Tuning a minibinder against a Streptomyces noursei LanC family protein

The target is a lanthionine synthetase LanC family protein from Streptomyces noursei, possibly just one domain of it.

Target sequence: MPADNCLGEIGVACHSERHDGGCDGIALGALSLGDADLAIRAMEPYLRAAEQTPAGVHWESERGRTSRLHHIAHGTLGIVYGLARVGRATGRTDLVDLARAGAADVVARNEAGSTGFLVPHSDPQDHPDLTARYSYGWCHGPTGDAHVFRLLRTVLDEPTWQTYWAASHDCGRTRLPRRSS

Starting binder: SSEKKKIYETIARILIIILIYLLDRKQDLKKDPGASKEELDRVYELLDIAGDMMEEIVKLIAKEDQ

A model of the two together, with the target as the first chain:
């Protein structure tokens, strides 16, 4: 039987999920074990806890935290990733629809204009004395965002997610025309 | 062996069930204005322990696949 790279991803996600960790990494673990029912159980709290926003949905921050995180680590796009993966694997379109709605909320927070993609670390800015408004890495920036949008392009088969994948993947390059005369 | 891998996978499944329970418990406590800080802190501690165990069991399963 081939090794399942999802189990490795779960180990990393569990280790990197501190007190604010969610069920998304756990759901991927259940998928790796071939247990669709357990994967759905892990994602079901997000169905119950989704809060409507003007552009989609988001999920309440941890108790004691004043900021909402948007990105793959501990934030909305991490939940979106889990919902999309489990929804596709199990045929649960309600999970996929919720993933779309979570991604739509994050996209609405883009501050880089129509040709770029850059969403703040958090809202309001988490620990402003210690963090910049933007991060560019995997956890809280366009590198991790691109990973989620690549999945959504596959799961939703809509050109919008290809556009966001391209913009977030090429964040620095999409802000400057490289044409010279 | 196949028998060792099945044992590890059973342990992983149990840990996932525990983690789901703890995360659901965490969400309930976060929404309860009467919830004690001590009970929430205990849930976070248990999440750390179970998460560390899950990471180790994943390594053992991966080793058996080699």
């Amino acid at each position: 039987m081939p090794a399942d790279n999802c189990l490795g991803e779960i180990g990393v996600a569990c280790h990197s999920e501190r007190h604010d960790g969610g069920c998304d990494g756990i759901a991927l673990g259940a998928l790796s074990l071939g247990d669709a029912d357990l994967a759905i159980r892990a994602m079901e709290p997000y169905l119950r806890a989704a809060e409507q926003t003007p552009a989609g949905v988001h999920w309440e921050s941890e108790r004691g935290r004043t900021s909402r995180l948007h990105h793959i680590a501990h934030g909305t796009l991490g939940i979106v990733y889990g919902l999309a993966r489990v929804g596709r694997a199990t045929g649960r379109t309600d999970l996929v629809d919720l993933a779309r709605a979570g991604a739509a909320d994050v996209v609405a927070r883009n501050e880089a204009g129509s040709t770029g993609f850059l969403v703040p670390h958090s809202d309001p800015q988490d620990h402003p004395d210690l963090t910049a408004r933007y991060s560019y890495g995997w956890c809280h920036g366009p590198t991790g965002d691109a990973h989620v949008f690549r999945l959504l392009r596959t799961v939703l088969d809509e050109p919008t997610w290809q556009t966001y994948w391209a913009a977030s993947h090429d964040c620095g390059r999409t802000r400057l025309p490289r044409r010279s005369s | 062996s196949s028998e060792k891998k099945k044992i590890y996978e059973t342990i992983a499944r149990i840990l996932i069930i525990i983690l789901i329970y703890l995360l659901d418990r965490k969400q309930d406590l976060k929404k309860d204005p009467g919830a004690s800080k001590e009970e929430l802190d205990r849930v976070y501690e248990l999440l750390d322990i179970a998460g560390d165990m899950m990471e180790e069991i994943v390594k053992l399963i991966a080793k058996e696949d080699q």

Every structure and every effect on binding described here is a computer prediction, not a measurement.

What happens when the binder gets threonine in place of Ile16, isoleucine in place of Val58 and glutamine in place of Asp65? Result: predicted binding is weaker, with no reliable docked structure. In the starting design, Ile16 on the first helix rests against target Ile26, Gly29, Ala30 and Leu38. Small, polar threonine probably suits that greasy patch poorly, though the other substitutions may contribute.

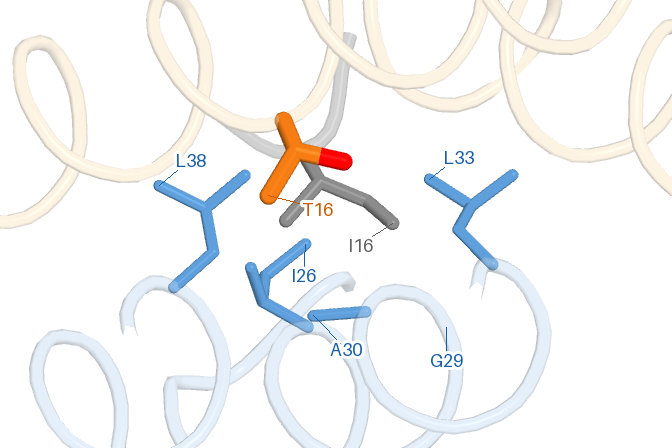
Threonine in place of binder Ile16 near target Ile26, Gly29, Ala30 and Leu38, with the old side chain gray, the new one orange and target residues blue. These views use one predicted model apiece and draw its polar contacts as dashes; the description keeps to bonds found in a majority of the models.

What about arginine in place of Lys30 and glutamine in place of Met54? Result: the variant scores level with the starting design. Arg30 forms a salt bridge with target Glu60 and hydrogen-bonds to the Ser61 backbone, while Gln54, on the second helix, gives up only glancing contacts. The new bonds bring no net gain, and neither substitution is kept.

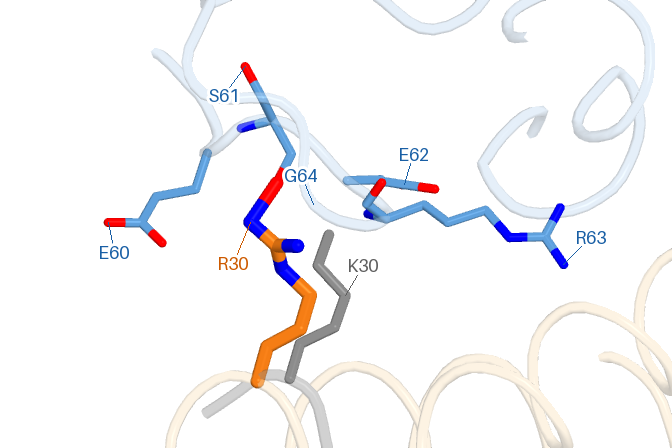
Arginine in place of binder Lys30, beside target Glu60, Ser61 and Glu62.

How does the binder fare with asparagine in place of Leu23 and leucine in place of Asp24? Result: it outperforms the starting design in silico and becomes the current lead. Asp24 only grazed target Arg48, whereas Leu24 lies against both Pro45 and Arg48. Asn23 keeps target Cys23 but lets go of Gly21, and binder Gln27 and Asp28 also engage Pro45 and Arg48, respectively. Covering the nonpolar proline ring plausibly helps.

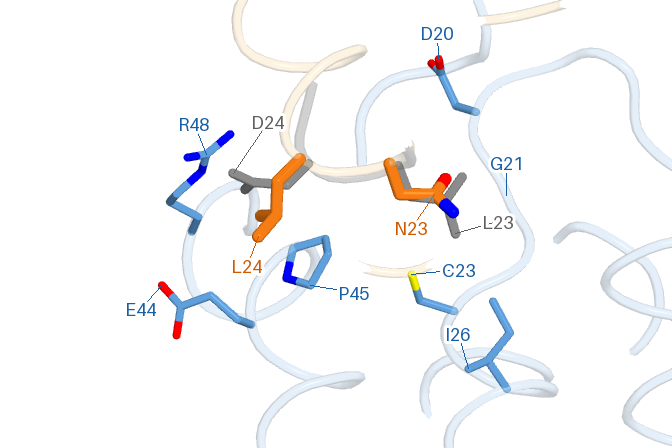
Asparagine and leucine in place of binder Leu23 and Asp24, near target Cys23, Pro45 and Arg48.

What comes of proline in place of Ser2 and leucine in place of Ala12? Result: the modelled interaction gets much stronger, and both substitutions join the current lead. Ala12 hardly reached target Leu33, but leucine settles against it and Gly29. Position 2 makes no lasting contact either way, so the added hydrophobic packing is the likelier cause.

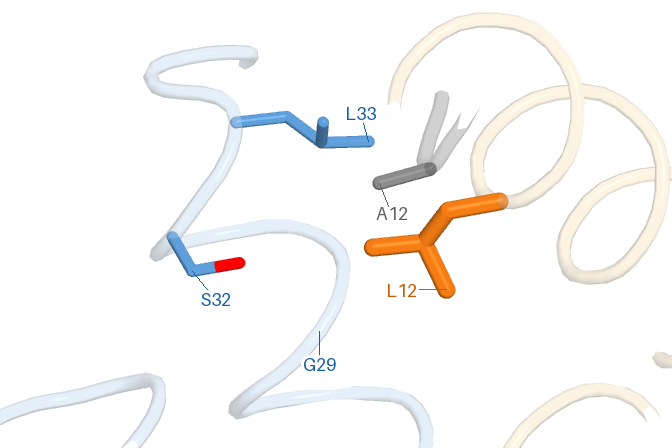
Leucine in place of binder Ala12, by target Gly29 and Leu33.

What follows from tryptophan in place of Leu19 and serine in place of Met54? Result: the variant scores far below the current lead and has no dependable pose. Leu19 sits against target Gly21 and Ile26, and Met54 now rests on target Gly25 and Ile26. Tryptophan may crowd this surface, while serine may leave it uncovered.

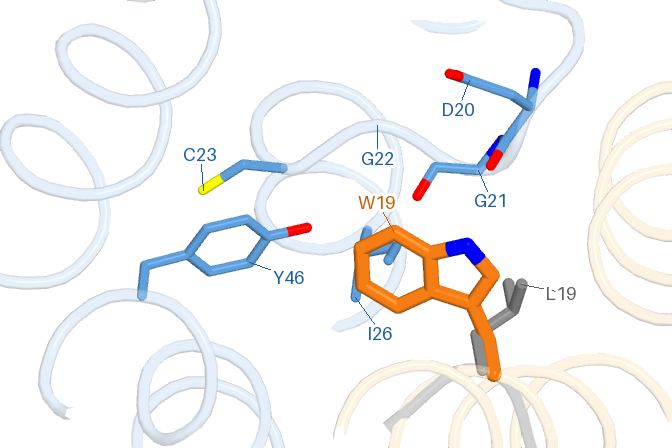
Tryptophan in place of binder Leu19, overlaid on the earlier pose near target Gly21 and Ile26.

How about methionine in place of Gln27 and aspartate in place of Glu45? Result: predicted binding is much weaker. Met27 touches target Pro45, Arg48 and Ala49 but cannot make glutamine's hydrogen bond to the Pro45 backbone. Asp45 gains a salt bridge with target Arg63, while binder Lys30 loses its bond to target Ser61. These mixed changes do not clearly explain the drop.

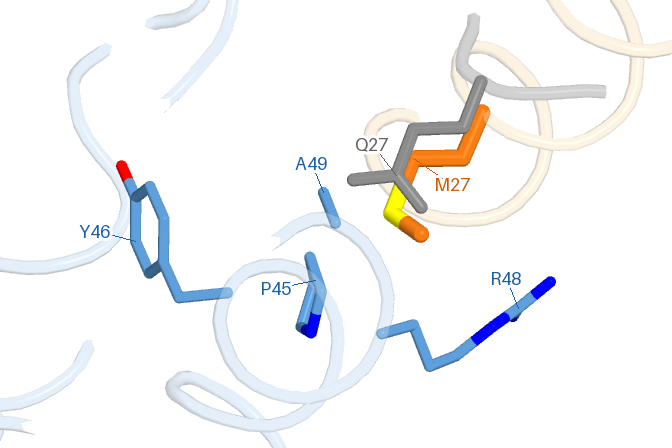
Methionine in place of binder Gln27, near target Pro45, Arg48 and Ala49.

What is the effect of valine in place of Arg13, arginine in place of Gln27 and phenylalanine in place of Ile61? Result: the variant underperforms badly in silico, and its placement is uncertain. Valine cannot reproduce the salt bridge from Arg13 to target Asp35, and Arg27 would put positive charge near target Arg48. Either could hurt, while Ile61 had no lasting contact to lose.

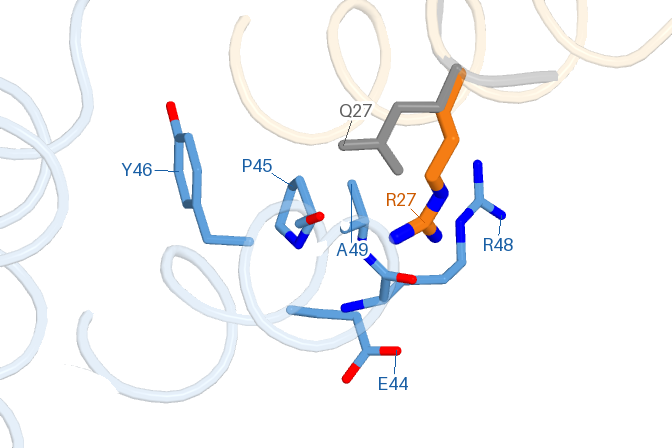
Arginine in place of binder Gln27, overlaid on the earlier pose near target Pro45 and Arg48.

And aspartate in place of Arg13, with leucine in place of Lys30? Result: the modelled interaction gets far weaker, again without a trustworthy pose. Both original residues pair with target acids, Arg13 with Asp35 and Lys30 with Glu60. The substitutions remove both positive charges and would set an acid opposite Asp35, a likely source of repulsion.

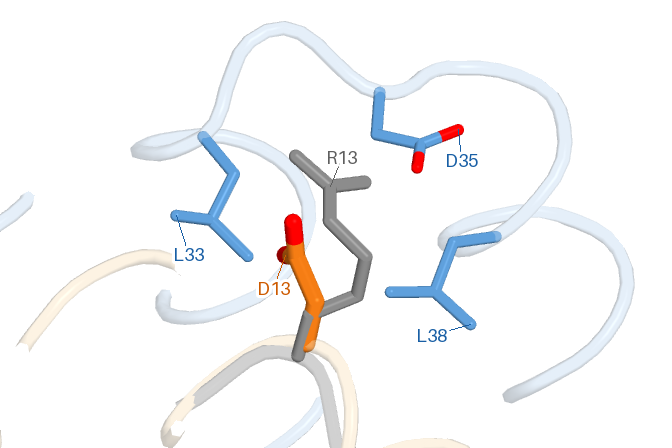
Aspartate in place of binder Arg13, overlaid on the earlier pose near target Leu33 and Asp35.

What do phenylalanine in place of Tyr44, glutamate in place of Met54 and methionine in place of Lys59 do? Result: the design scores far below the current lead. Phe44 still leans on target Arg63 but loses tyrosine's hydrogen bond to its backbone. Glu54 only skims target Gly25 and Ile26, a nonpolar surface probably ill suited to a charge. Position 59 stays clear of the target.

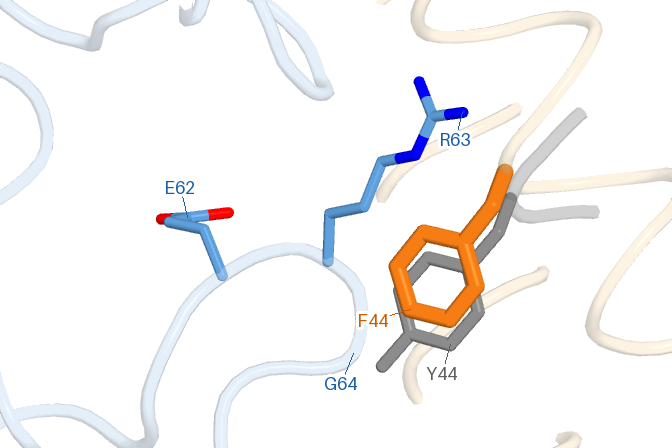
Phenylalanine in place of binder Tyr44, beside target Glu62 and Arg63.

What if the binder has isoleucine in place of Leu12 and tyrosine in place of Ile16? Result: predicted binding is far weaker, and no convincing complex emerges. Both original residues press on the target helix at Gly29, where the lack of a side chain allows close approach. Tyrosine may be too bulky there, and isoleucine's earlier branching may spoil the fit.

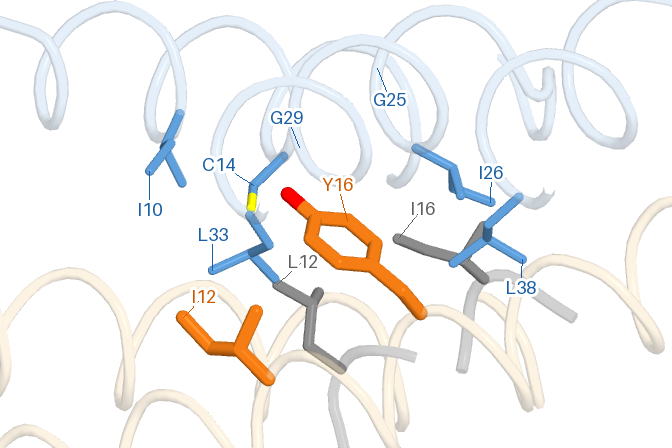
Isoleucine and tyrosine in place of binder Leu12 and Ile16, near target Gly29, Leu33 and Leu38.

How do alanine in place of Leu24 and arginine in place of Lys59 compare? Result: the pair underperforms the current lead in silico. Alanine loses leucine's hold on target Pro45 and Arg48, and binder Asn23 and Gln27 also come off Pro45. With position 59 still out of contact, the shortened side chain at 24 is the probable cause.

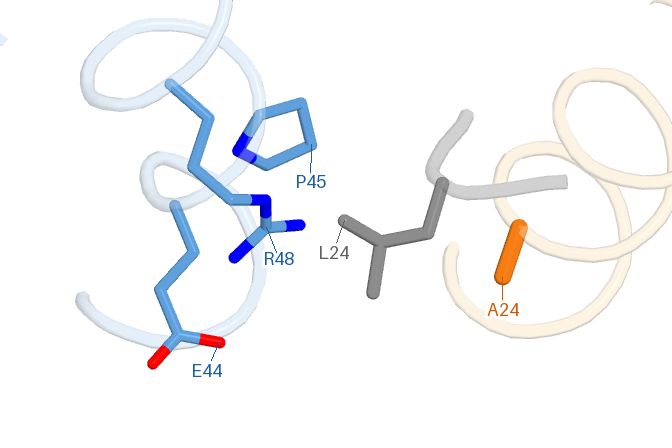
Alanine in place of binder Leu24, near target Pro45 and Arg48.

What about aspartate in place of Glu45 and asparagine in place of Asp52? Result: predicted binding is essentially unchanged, and the current lead stays. Asp45 again pairs with target Arg63, and Asn52 drops a faint contact with target His19. Since Asp45 is tolerated here, Met27 looks the likelier problem in the earlier trial that combined them.

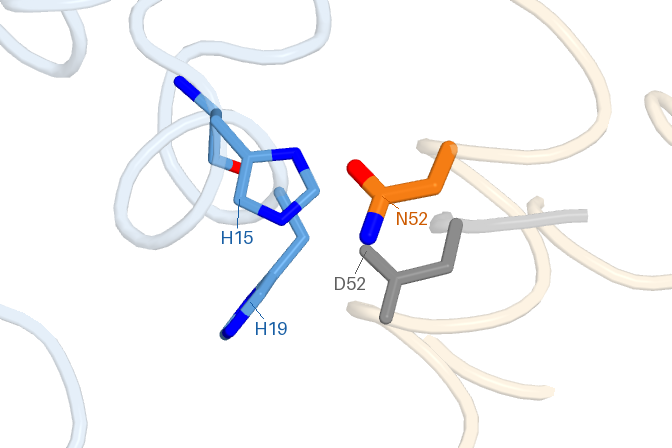
Asparagine in place of binder Asp52, near target His15 and His19.

What happens with methionine in place of Ile16, phenylalanine in place of Lys30 and serine in place of Asp52? Result: the modelled interaction gets weaker. Met16 picks up target Ile26 and Leu33 but leaves Ala30, and Ser52 makes no lasting contact. Phe30 lies on target Glu62 and Arg63, forfeiting lysine's bonds to Glu60 and Ser61. The extra packing may not make up for those polar interactions.

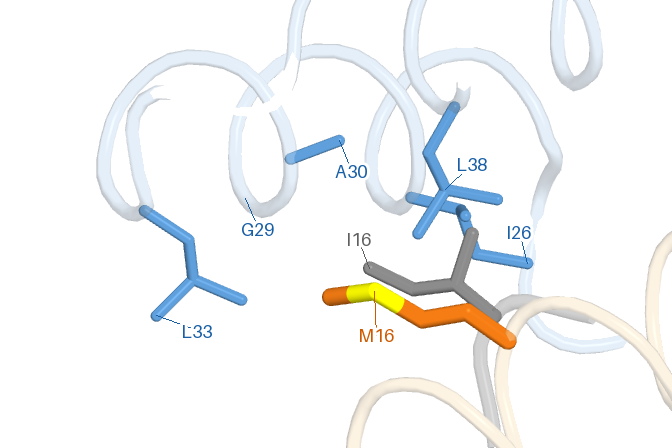
Methionine in place of binder Ile16, among target Ile26, Gly29, Leu33 and Leu38.

How does the design do with phenylalanine in place of Asn23, isoleucine in place of Gln27 and tryptophan in place of Met54? Result: it scores far below the current lead. Phe23 spreads over the target from Gly21 to Cys23, and Trp54 adds target Ile10 and Gly29. Ile27 keeps target Pro45 but loses Ala49 and the backbone hydrogen bond. The large rings may fit awkwardly, but the contacts alone leave the loss unexplained.

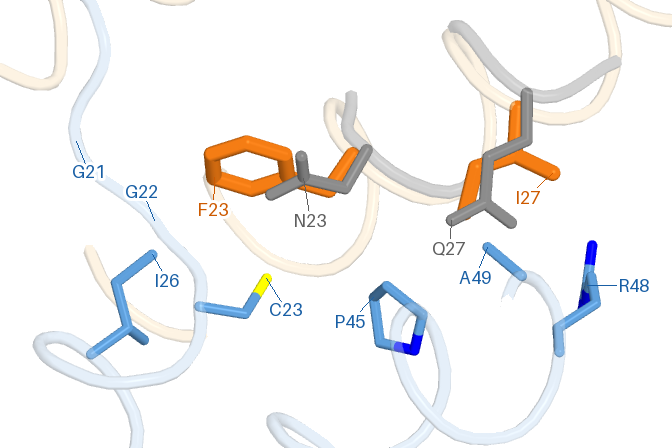
Phenylalanine and isoleucine in place of binder Asn23 and Gln27, near target Cys23, Pro45 and Ala49.

What comes of histidine in place of Ile20 and alanine in place of Leu24? Result: predicted binding is much weaker, with no credible docking. Ile20 normally nestles against target Arg41 and Ala42, a helical turn from Pro45. Ala24 appeared in a milder setback before, so the polar histidine ring probably adds a penalty of its own.

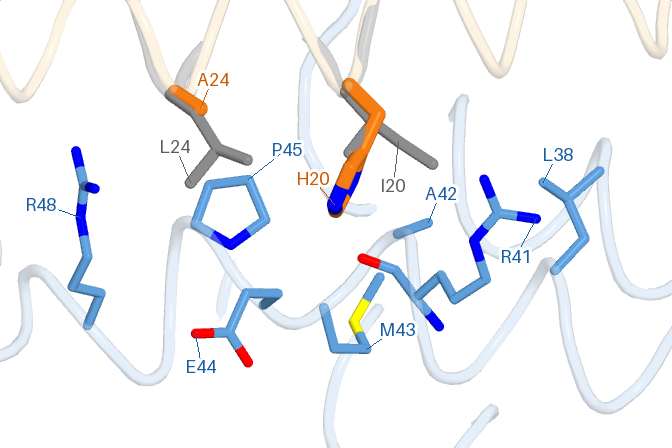
Histidine and alanine in place of binder Ile20 and Leu24, overlaid on the earlier pose near target Arg41, Ala42 and Pro45.

What about glutamate in place of Ile17, valine in place of Gln27 and phenylalanine in place of Met54? Result: the variant outperforms the current lead in silico, and all three substitutions carry forward. Ile17 only brushed target Leu38 and Arg41, whereas Glu17 rests on the former and salt-bridges the latter. Val27 keeps target Pro45 and Ala49 without a hydrogen bond, so that bond appears dispensable. Phe54 extends the packing on target Gly25 and Ile26 to Ile10. Any of these could contribute.

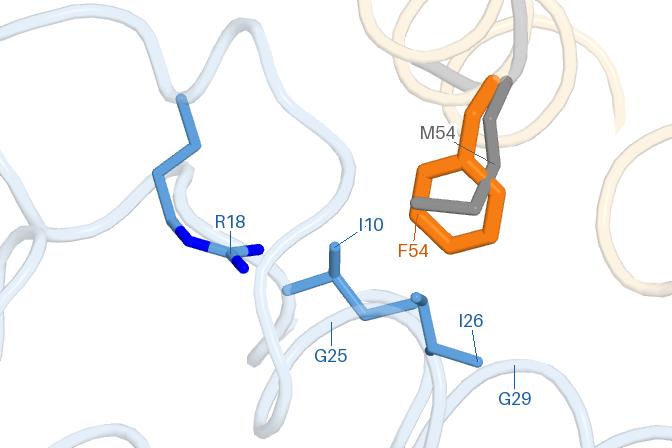
Phenylalanine in place of binder Met54, against target Ile10, Gly25 and Ile26.

What is the effect of threonine in place of Val27 and phenylalanine in place of Leu47? Result: the modelled interaction gets weaker. Threonine is valine's size but polar, and only skims target Pro45 and Ala49. Phe47 reaches target Gly21, while binder Lys26 and Lys30 lose contacts with the acidic loop at target Glu60 and Glu62. Either substitution could be responsible.

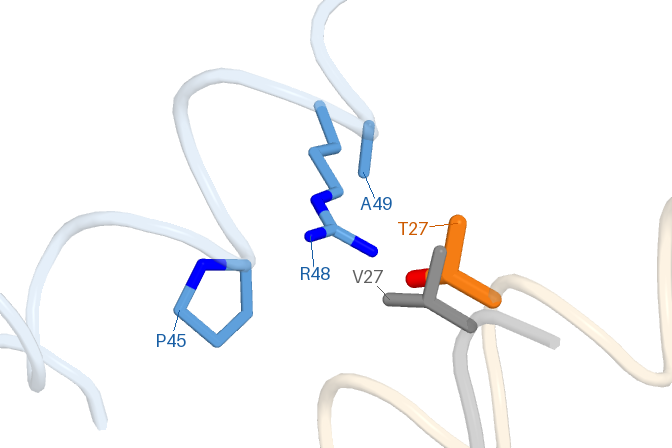
Threonine in place of binder Val27, near target Pro45 and Ala49.

And glutamine in place of both Glu17 and Lys59? Result: the variant scores on a par with the current lead and is not adopted. Gln17 loses the salt bridge to target Arg41 and most of its contact with Leu38, while position 59 remains uninvolved. That bridge therefore seems optional, pointing to Val27 or Phe54 as the source of the earlier gain.

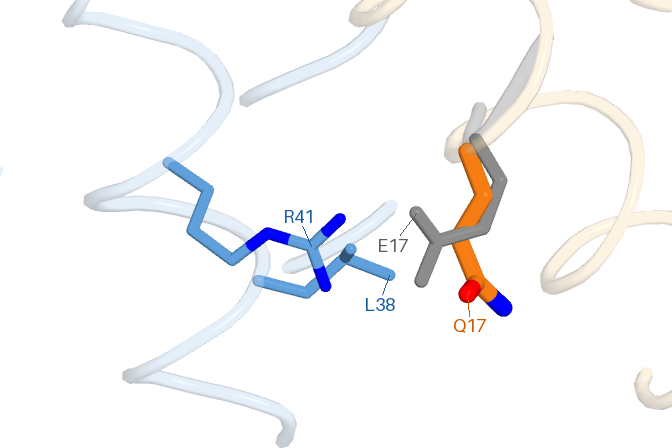
Glutamine in place of binder Glu17, beside target Leu38 and Arg41.

The best design overall carries Pro2, Leu12, Glu17, Asn23, Leu24, Val27 and Phe54. It scores far above the starting design, and its interface is predicted with confidence.

Final binder: SPEKKKIYETILRILIEILIYLNLRKVDLKKDPGASKEELDRVYELLDIAGDMFEEIVKLIAKEDQ

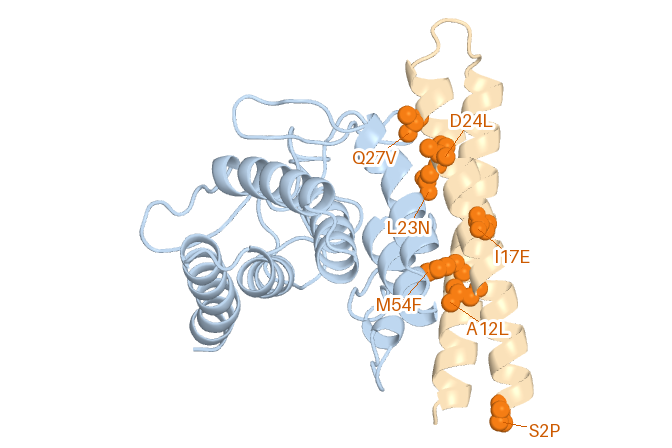
The final complex, with the target pale blue, the binder pale orange and side chains that differ from the start as orange spheres.

For this target, the predictions favor a row of aliphatic side chains along the binder's first helix. Leu12 and Ile16 cover the target from Gly29 to Leu38, Leu19 meets Gly21 and Ile26, Ile20 meets Arg41 and Ala42, and Leu24 and Val27 flank Pro45. On the second helix, they favor a hydrophobic residue at 54, with phenylalanine reaching target Ile10, Gly25 and Ile26.

Around that core, the predictions favor positive charge at binder positions 13 and 30, facing target Asp35 and Glu60, and tyrosine at 44 to hydrogen-bond with the target's Arg63 backbone. New salt bridges from positions 17 and 45 show little benefit. Most substitutions came in groups, so individual roles remain inferences, but the patterns to avoid are removing those positive charges, shrinking Leu24, putting polar groups into the core, and adding large rings at positions 16, 19 or 23, or tryptophan at 54.